Student: How does a small helical protein grip a site where greasy tryptophans and leucines sit beside a lysine, a glutamine and polar backbone? It has to cover nonpolar surface without stranding groups that need hydrogen bonds. The target is a NusG-like N-terminal domain-containing protein from Paludibaculum, and the design is a 64-residue minibinder.

Target: MQQYPWHAIRTKPHQEQIVAEGLRAKGYEDFFPSYRSRRKWTDRIKFVDLPLFDGYVFVRFDPLKWVPIKSTPGVLQIVWGHISEAEIEGVRRLAAGNLTASPCPYLREGMTVRVRSGPLKGVSGVLDKVKNRYVLVLSVHLLQRSVQVEVDAESVEALT

Starting binder: DDWIADIVEDAKEDPDNAENMIKALMDYNLTKEQVKRLLEELESSGYDDPKVTSLIKKYLKKLQ

Backbone model:
């Protein structure tokens, strides 16, 4: 069964969750990935959830029936263009259970790898080295935005 | 189906986004008649972005 393609929705600042909930209430399949960020307070460390793609929500819909999307409170714009199923699935798996996931500078090129073990098995991305750590970088090219997660070098394999 | 009128209105209100919207729609499985009607409605509405109309004409040739 074929599903409608993924699209990116630009939202008002800090209204990503509200937009995602509004779209879900209308029966759409939404995706709003977040990560946990450590914040220092005067007397303690606190964790907050932040968007992996600040100002964006992803949603499947029929591109010929976009008006209910644009009329959802908090939506500023539909960002028209291609987003692949693999881009969304990679981000979904990266976000699902790891506090080391975070936004990073957009990375288009580099050593392409595939994860061969662990919770990200089968996910492909670009291997990068940040200080003394290896990271897997996943991108949504339409938005020119990337996210990263720390990986062990032995858990990935180069693609030809 | 009134989706063509909605597309024409959006293209006129947000001309910077119109090219990307049209490209996304051309990736959707439109019939030759739908593409012809879209072009006709754009032109009759006074829309005058040759970048967008030439893109639609190019796609229309590919459907022939």
């Amino acid at each position: 069964m074929q599903q409608y393609p993924w699209h990116a929705i630009r939202t008002k600042p800090h209204q990503e969750q509200i937009v995602a909930e509004g779209l879900r209430a209308k029966g759409y399949e939404d995706f709003f990935p977040s990560y946990r960020s450590r914040r220092k307070w005067t007397d303690r460390i606190k964790f907050v959830d932040l968007p992996l793609f600040d100002g964006y929500v992803f949603v499947r819909f029929d591109p010929l029936k976009w008006v209910p999307i644009k009329s959802t409170p908090g939506v500023l714009q539909i960002v028209w263009g291609h987003i692949s199923e693999a881009e969304i699935e990679g981000v979904r798996r990266l976000a699902a259970g790891n506090l080391t996931a975070s936004p990073c500078p957009y990375l288009r090129e580099g050593m392409t790898v595939r994860v061969r073990s662990g919770p990200l098995k089968g996910v492909s991305g670009v291997l990068d080295k940040v200080k003394n750590r290896y990271v897997l970088v996943l991108s949504v090219h339409l938005l020119q935005r990337s996210v990263q997660v720390e990986v062990d070098a032995e858990s990935v394999e180069a693609l030809t | 189906d009134d989706w063509i009128a909605d597309i024409v209105e959006d293209a006129k209100e947000d001309p910077d986004n119109a090219e990307n919207m049209i490209k996304a729609l051309m990736d959707y499985n439109l019939t030759k008649e739908q593409v012809k009607r879209l072009l006709e409605e754009l032109e009759s509405s006074g829309y005058d972005d040759p970048k967008v109309t030439s893109l639609i004409k190019k796609y229309l040739k590919k459907l022939q």

Tutor: All the structures and binding outcomes we discuss are computed, not measured. Swaps are always in the binder, and each variant is built on and compared with the best design so far, the reference. At first that is the starting binder, which has no reliably predicted position on the target.

Student: Say we engineer D6L/M21I/Y28W into the binder. Gain, loss, or no real change?

Tutor: A predicted loss. Helix 1 trades a charge for leucine, while helix 2 takes a branched side chain and a larger ring. Neither design docks convincingly, so contacts cannot explain it.

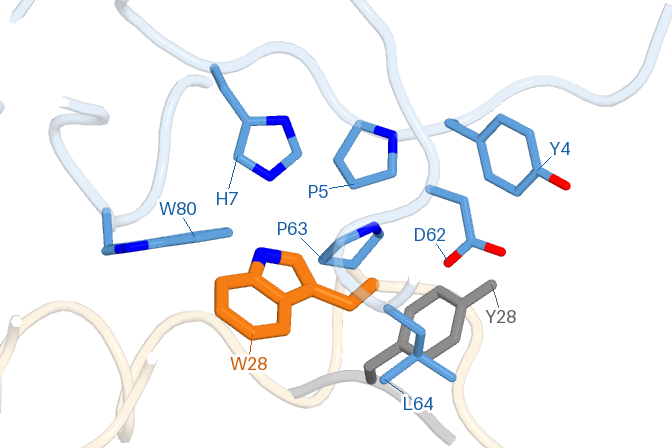
Y28W near target Pro5, Pro63 and Leu64, with the old side chain gray, the new one orange and target residues blue. The close-ups each come from a single predicted structure, whose polar contacts are dashed; the description keeps to bonds found in a majority of the models.

Student: If N20F were the only difference, would binding remain the same?

Tutor: No, it is expected to decrease. Phenylalanine gives helix 2 a nonpolar ring in place of a hydrogen-bonding amide, but the binder's placement remains too uncertain to say why that hurts.

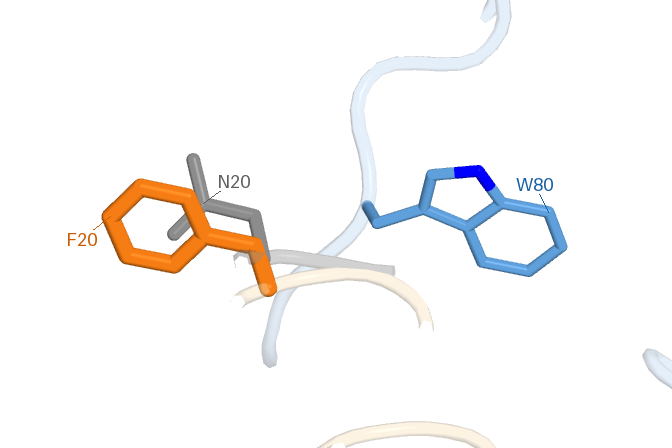
N20F with target Trp80.

Student: Would D6Q/L25Q be expected to raise or lower binding?

Tutor: Lower it, most likely. Neutral amides replace an acid in helix 1 and a hydrophobic side chain in helix 2. Again, there is no dependable interface to interpret.

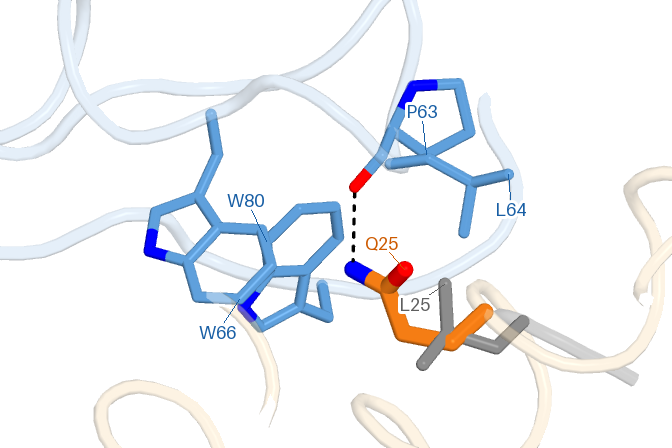
L25Q near target Pro63, Leu64, Trp66 and Trp80.

Student: Take A24I/L25V/L30E. Gain, loss, or neither?

Tutor: No real change is predicted. Helix 2 acquires two beta-branched residues, which fork close to the backbone, and the following loop gains a charge. Docking stays unresolved, and the start remains the reference.

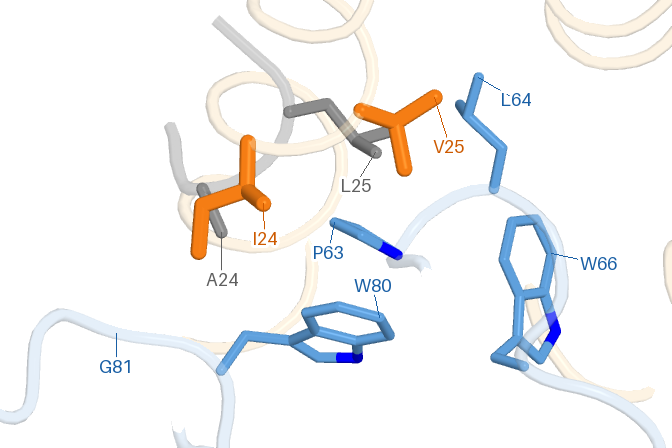
A24I/L25V near target Pro63, Leu64, Trp66 and Trp80.

Student: Would binding stay the same with A24G/L25F/Y28F?

Tutor: No, predicted binding falls. Glycine may loosen helix 2 beside the two new phenylalanines, but without a trustworthy complex that is only a guess.

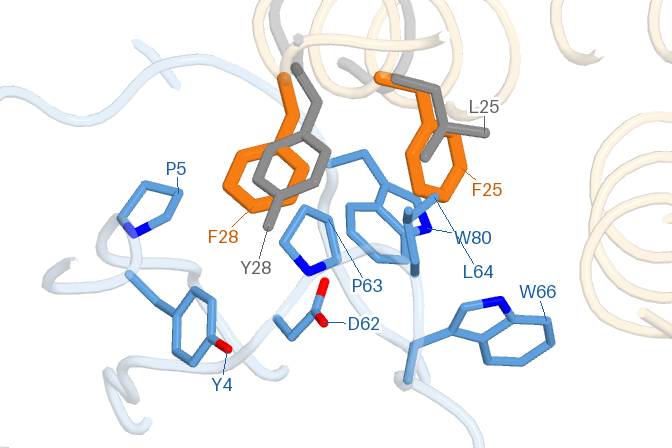
L25F/Y28F near target Pro5, Pro63, Leu64 and Trp80.

Student: Relative to the reference, would I7T be expected to raise or lower binding?

Tutor: Raise it greatly, by prediction. The binder now has a well-defined placement, with its Thr7 in helix 1 hydrogen bonding to target Trp66. Threonine branches like isoleucine but is smaller and carries a hydroxyl. Tryptophan's ring has an NH, so a polar partner plausibly helps fix one orientation. This variant becomes the reference.

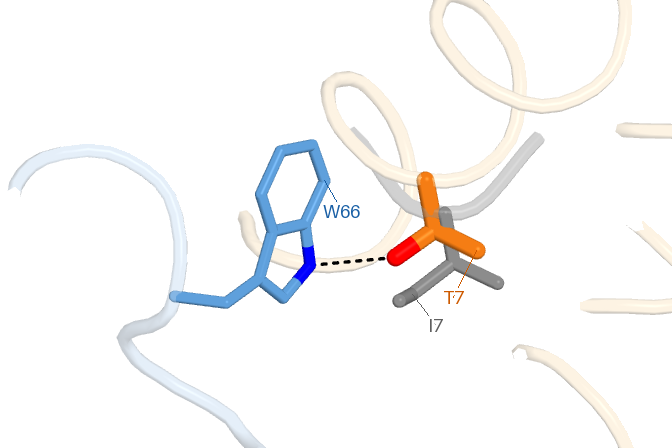
I7T with target Trp66.

Student: Say we now introduce L25V. Gain, loss, or no real change?

Tutor: A large predicted loss. Binder Leu25, in helix 2, rests against target Pro63, whereas valine meets target Leu64. Binder Asn20 picks up target Trp80, but binder Asn17 stops packing against target Gln77. The shorter, beta-branched side chain seems to change how the whole helix sits.

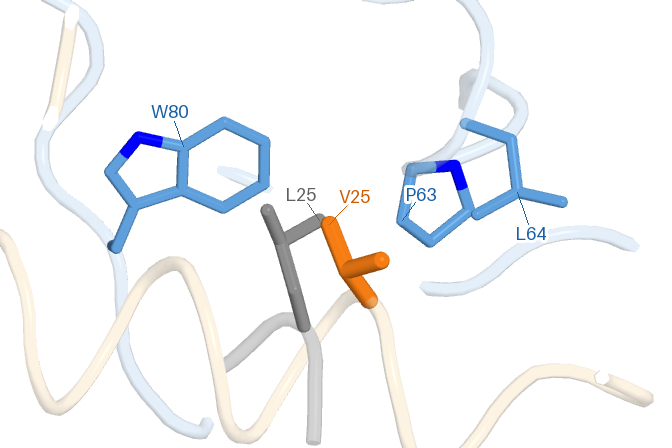
L25V near target Pro63, Leu64 and Trp80.

Student: If D14N/Y28F were the only difference, would binding hold steady?

Tutor: No, it is predicted to decrease. Binder loop position 14 goes from grazing target Gln77 to grazing target Lys70. The binder's ring at 28 keeps target Pro63 and Leu64 but exchanges target Pro5 for Tyr4. Binder Asn17 also loses its hydrogen bond to the target's Ile78 backbone, a possible cost that cannot be pinned on either swap.

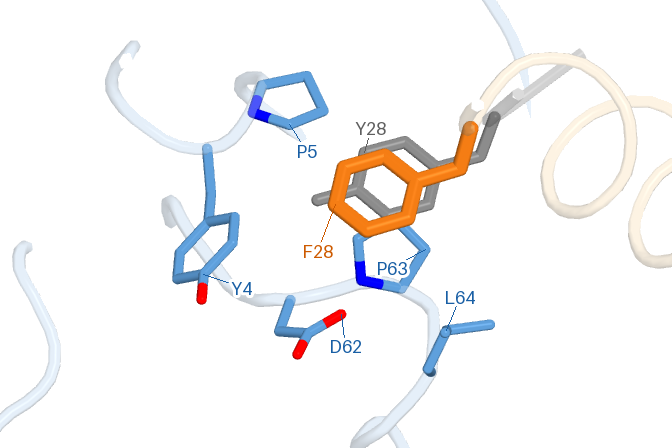
Y28F near target Tyr4, Pro5, Pro63 and Leu64.

Student: Is N17D predicted to raise or lower binding?

Tutor: Lower it, most likely. Binder Asn17, in helix 2, lies against target Gln77 and bonds to the backbone of target Ile78. Aspartate only brushes that area. Binder Met21 gains contact with target Trp66, but binder Thr7 loses its bond there. Aspartate has nearly the same shape, so its charge or its lack of a hydrogen-bond donor is the probable cause.

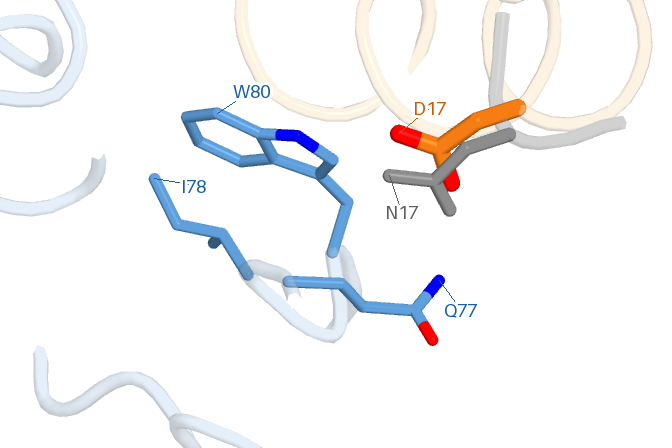
N17D near target Gln77, Ile78 and Trp80.

Student: Suppose we make W3F/A24S/N29G. Gain, loss, or no real change?

Tutor: A predicted gain. In helix 1, binder Phe3 covers target Leu64 and Trp66, where tryptophan covers only the leucine. Binder Ser24 keeps alanine's contact with target Trp80, and binder Gly29, in the loop, newly skims target Leu64.

Elsewhere, binder Asp10 gains a hydrogen bond to target Gln77, and binder Glu13 a salt bridge with target Lys70. Binder Asn17 trades its packing against target Gln77 for a bond to the target's Trp80 backbone. The smaller ring may let the helices settle better, though no swap is isolated. All three carry forward.

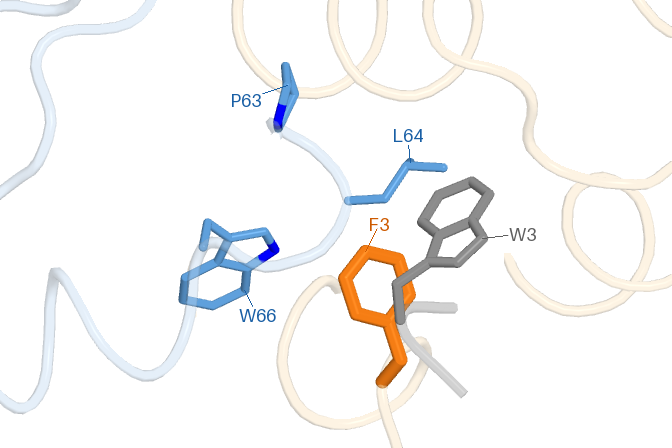
W3F near target Pro63, Leu64 and Trp66.

Student: With Y28A/K36Q/E40A, would binding remain the same?

Tutor: Yes, roughly, in the prediction. Binder Ala28 gives up tyrosine's contact with target Pro5 yet still meets target Pro63 and Leu64, suggesting that the ring is dispensable. The two helix 3 positions make no lasting contact before or after. The reference is unchanged.

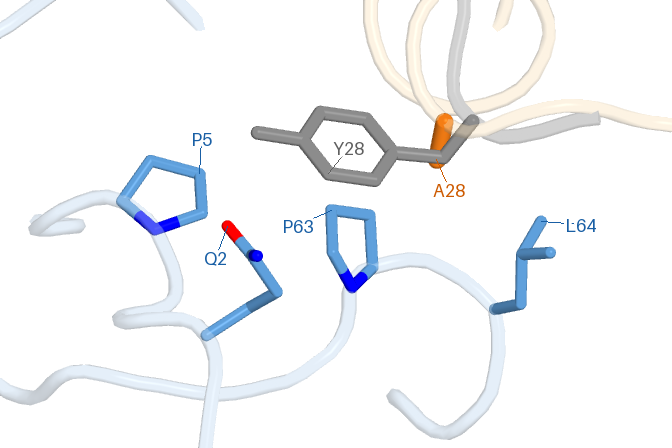
Y28A near target Gln2, Pro5, Pro63 and Leu64.

Student: Would N17T/M21V be expected to raise or lower binding?

Tutor: Lower it sharply, most likely. In the reference, binder Asn17 bonds to the backbone of target Ile78 and Trp80, and binder Met21 leans on that tryptophan. The variant has no reliable placement. Two shorter, beta-branched residues may lack the reach or unsettle helix 2.

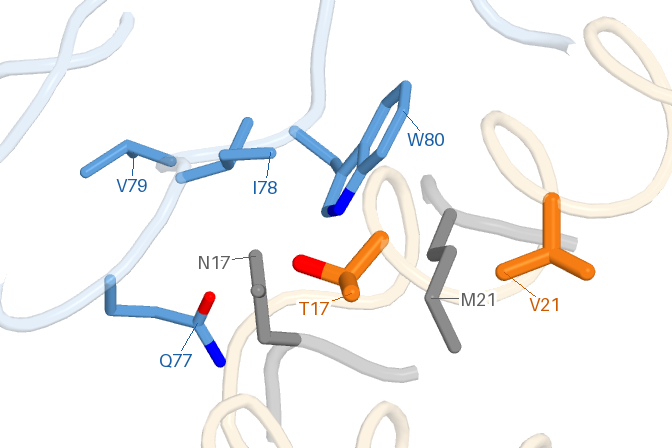
N17T/M21V laid onto the earlier design's pose, near target Gln77, Ile78, Val79 and Trp80.

Student: Say we build in Y28A/L30M. Gain, loss, or neither?

Tutor: A predicted gain, and both swaps join the reference. Binder Ala28 again keeps target Pro63 and Leu64 while releasing target Pro5. In the binder's loop, Met30 only grazes target Leu64, which leucine presses against. These sparser contacts do not explain the improvement. Y28A also appears in a neutral variant, which hints at a role for methionine, but the accompanying swaps differ.

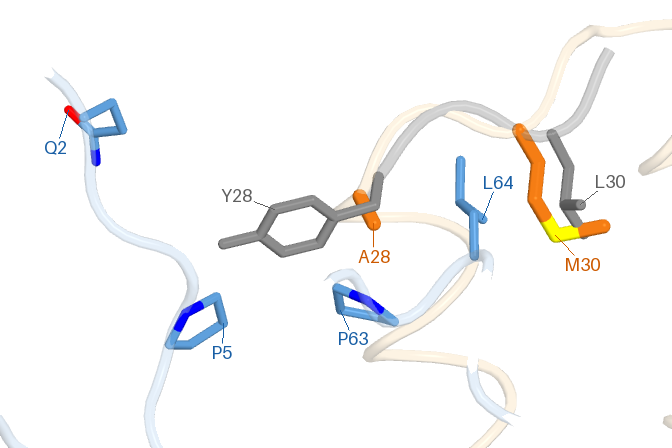
Y28A/L30M near target Pro5, Pro63 and Leu64.

Student: Would N20D/L25P/A28L leave binding as it is?

Tutor: No, predicted binding drops steeply, and the docking becomes uncertain. In the reference, binder Asn20 bonds to the target's Trp80 backbone and lies against target Trp80 and Gly81, while binder Leu25 and Ala28 cover target Pro63 and Leu64. Aspartate removes a donor, proline disrupts helices and leucine adds bulk. Any of these could contribute.

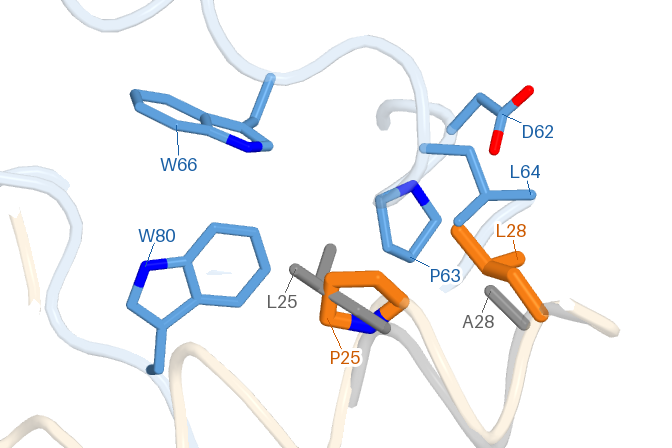
L25P/A28L laid onto the earlier design's pose, near target Pro63, Leu64, Trp66 and Trp80.

Student: Is T7W/D10E/M21Y expected to raise or lower binding?

Tutor: Lower it greatly, by prediction, with the binder sitting differently. Binder Thr7's bond to target Trp66 goes, as do binder Asp10's packing against that ring, salt bridge with target Lys70 and bond to target Gln77. The new tryptophan lies on target Trp80, which the glutamate just brushes. Binder position 21 leaves that residue for target His7 and Gly81, hydrogen bonding to the histidine. Three larger side chains may simply not fit the earlier arrangement.

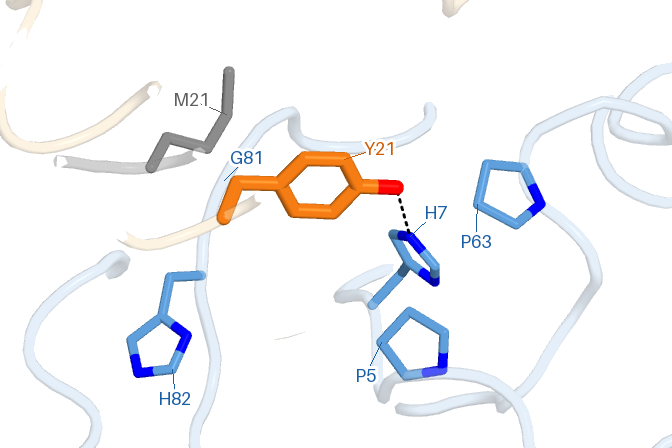
M21Y near target His7 and Gly81, with the old binder laid onto the new pose.

Student: What about E13D/L25Y: gain, loss, or no real change?

Tutor: A large predicted loss, with no clear docking. Binder Glu13 by now only skims target Lys70, whereas binder Leu25 sits against target Pro63 and Leu64. A bulky, polar-tipped tyrosine crowding that nonpolar patch is my first suspect, although shortening the acid could matter too.

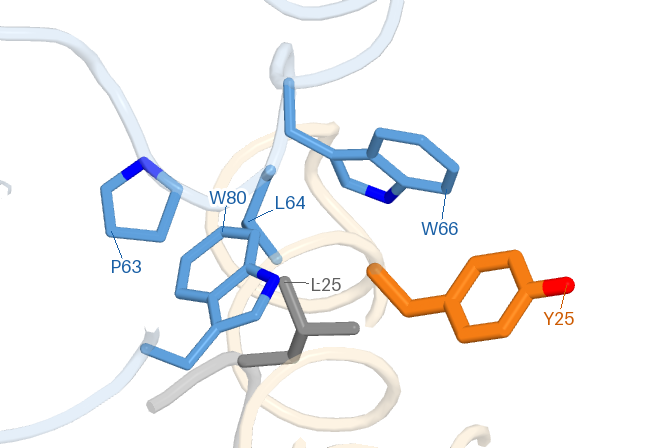
L25Y laid onto the earlier design's pose, near target Pro63, Leu64, Trp66 and Trp80.

Student: If N17Q/M21F/L25I were the only difference, would binding remain the same?

Tutor: No, it is expected to decrease. Binder Gln17 keeps the backbone bond to target Trp80 but loses the one to target Ile78. Binder Phe21 reaches target Trp66 as well as Trp80, and binder Ile25 holds target Pro63 without Leu64. The bonds from binder Thr7 and Asp10 to target Trp66 and Gln77 disappear, as does binder Asn20's contact with target Gly81. Extra aromatic packing apparently fails to repay those losses.

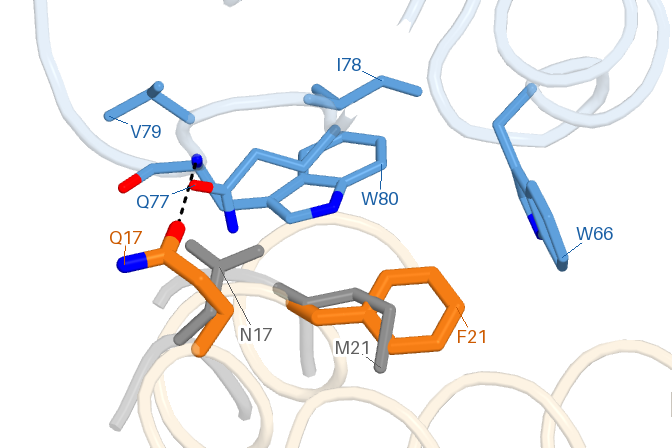
N17Q/M21F near target Trp66, Gln77, Ile78 and Trp80.

Student: Would L25I alone be predicted to raise or lower binding?

Tutor: Lower it, most likely. Isoleucine keeps target Pro63 and exchanges target Leu64 for Trp66 and Trp80. Binder Asp10 loses its bond to target Gln77, and binder Asn17 loses both its packing and its backbone bond at target Trp80. Leucine and isoleucine are isomers, so moving one branch seems enough to disturb distant polar contacts, much as valine does.

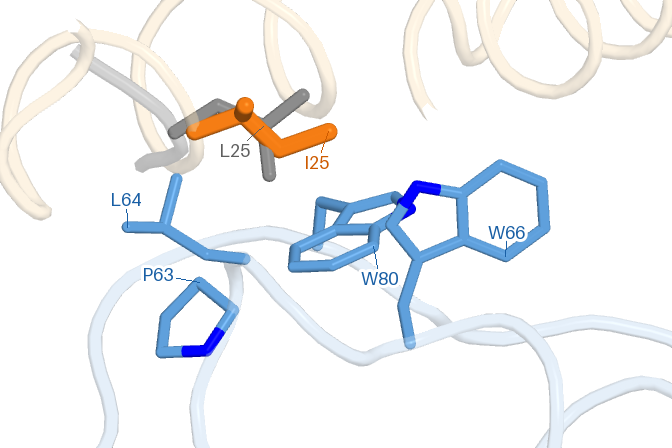
L25I near target Pro63, Leu64, Trp66 and Trp80.

Student: Say we engineer in E33D. Gain, loss, or no real change?

Tutor: No real change is predicted, and the reference stays. The swap shortens a helix 3 side chain while keeping its charge, and neither version has a steady contact with the target.

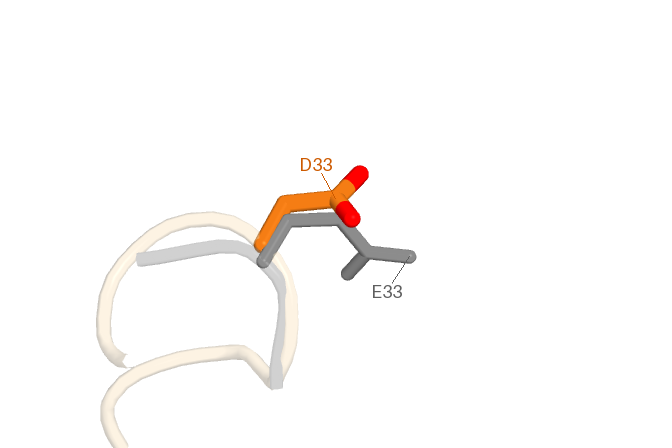
E33D, with no target residue close enough to be drawn.

Student: Which design comes out best overall?

Tutor: The one carrying W3F/I7T/A24S/Y28A/N29G/L30M. It is predicted to bind far better than the start, with a confidently modelled interface.

Final binder: DDFIADTVEDAKEDPDNAENMIKSLMDAGMTKEQVKRLLEELESSGYDDPKVTSLIKKYLKKLQ

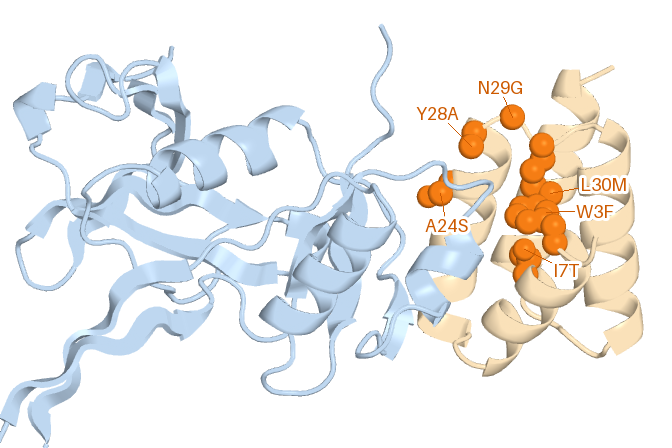
The whole final complex, with the target pale blue, the binder pale orange and side chains that differ from the start as orange spheres.

Student: So what does this target want from a binder?

Tutor: The predictions favor two helices that combine compact polar side chains with closely fitted nonpolar ones. On binder helix 1, they favor a small hydroxyl at position 7 to bond with target Trp66, the one gain traced to a single swap. Around it, binder Phe3 covers target Leu64 and Trp66, binder Asp6 lies against target Trp66 and Val67, and binder Asp10 offers an acid to target Lys70 and Gln77. From the loop, binder Asp14 bonds to that glutamine too.

On binder helix 2, they favor short amides at 17 and 20 for the target's backbone at Ile78 and Trp80, with methionine at 21 and a small residue at 24 against that tryptophan. Leucine at binder position 25 suits target Pro63 and Leu64, and alanine suffices at binder position 28.

They argue against aspartate at binder position 17 and beta-branching at 25. Less certainly, since those swaps come in groups, they also disfavor proline or tyrosine at 25 and larger residues at 7, 10 and 21. Added packing is not expected to help when it costs the hydrogen bonds to target Trp66, Gln77 and the neighboring backbone.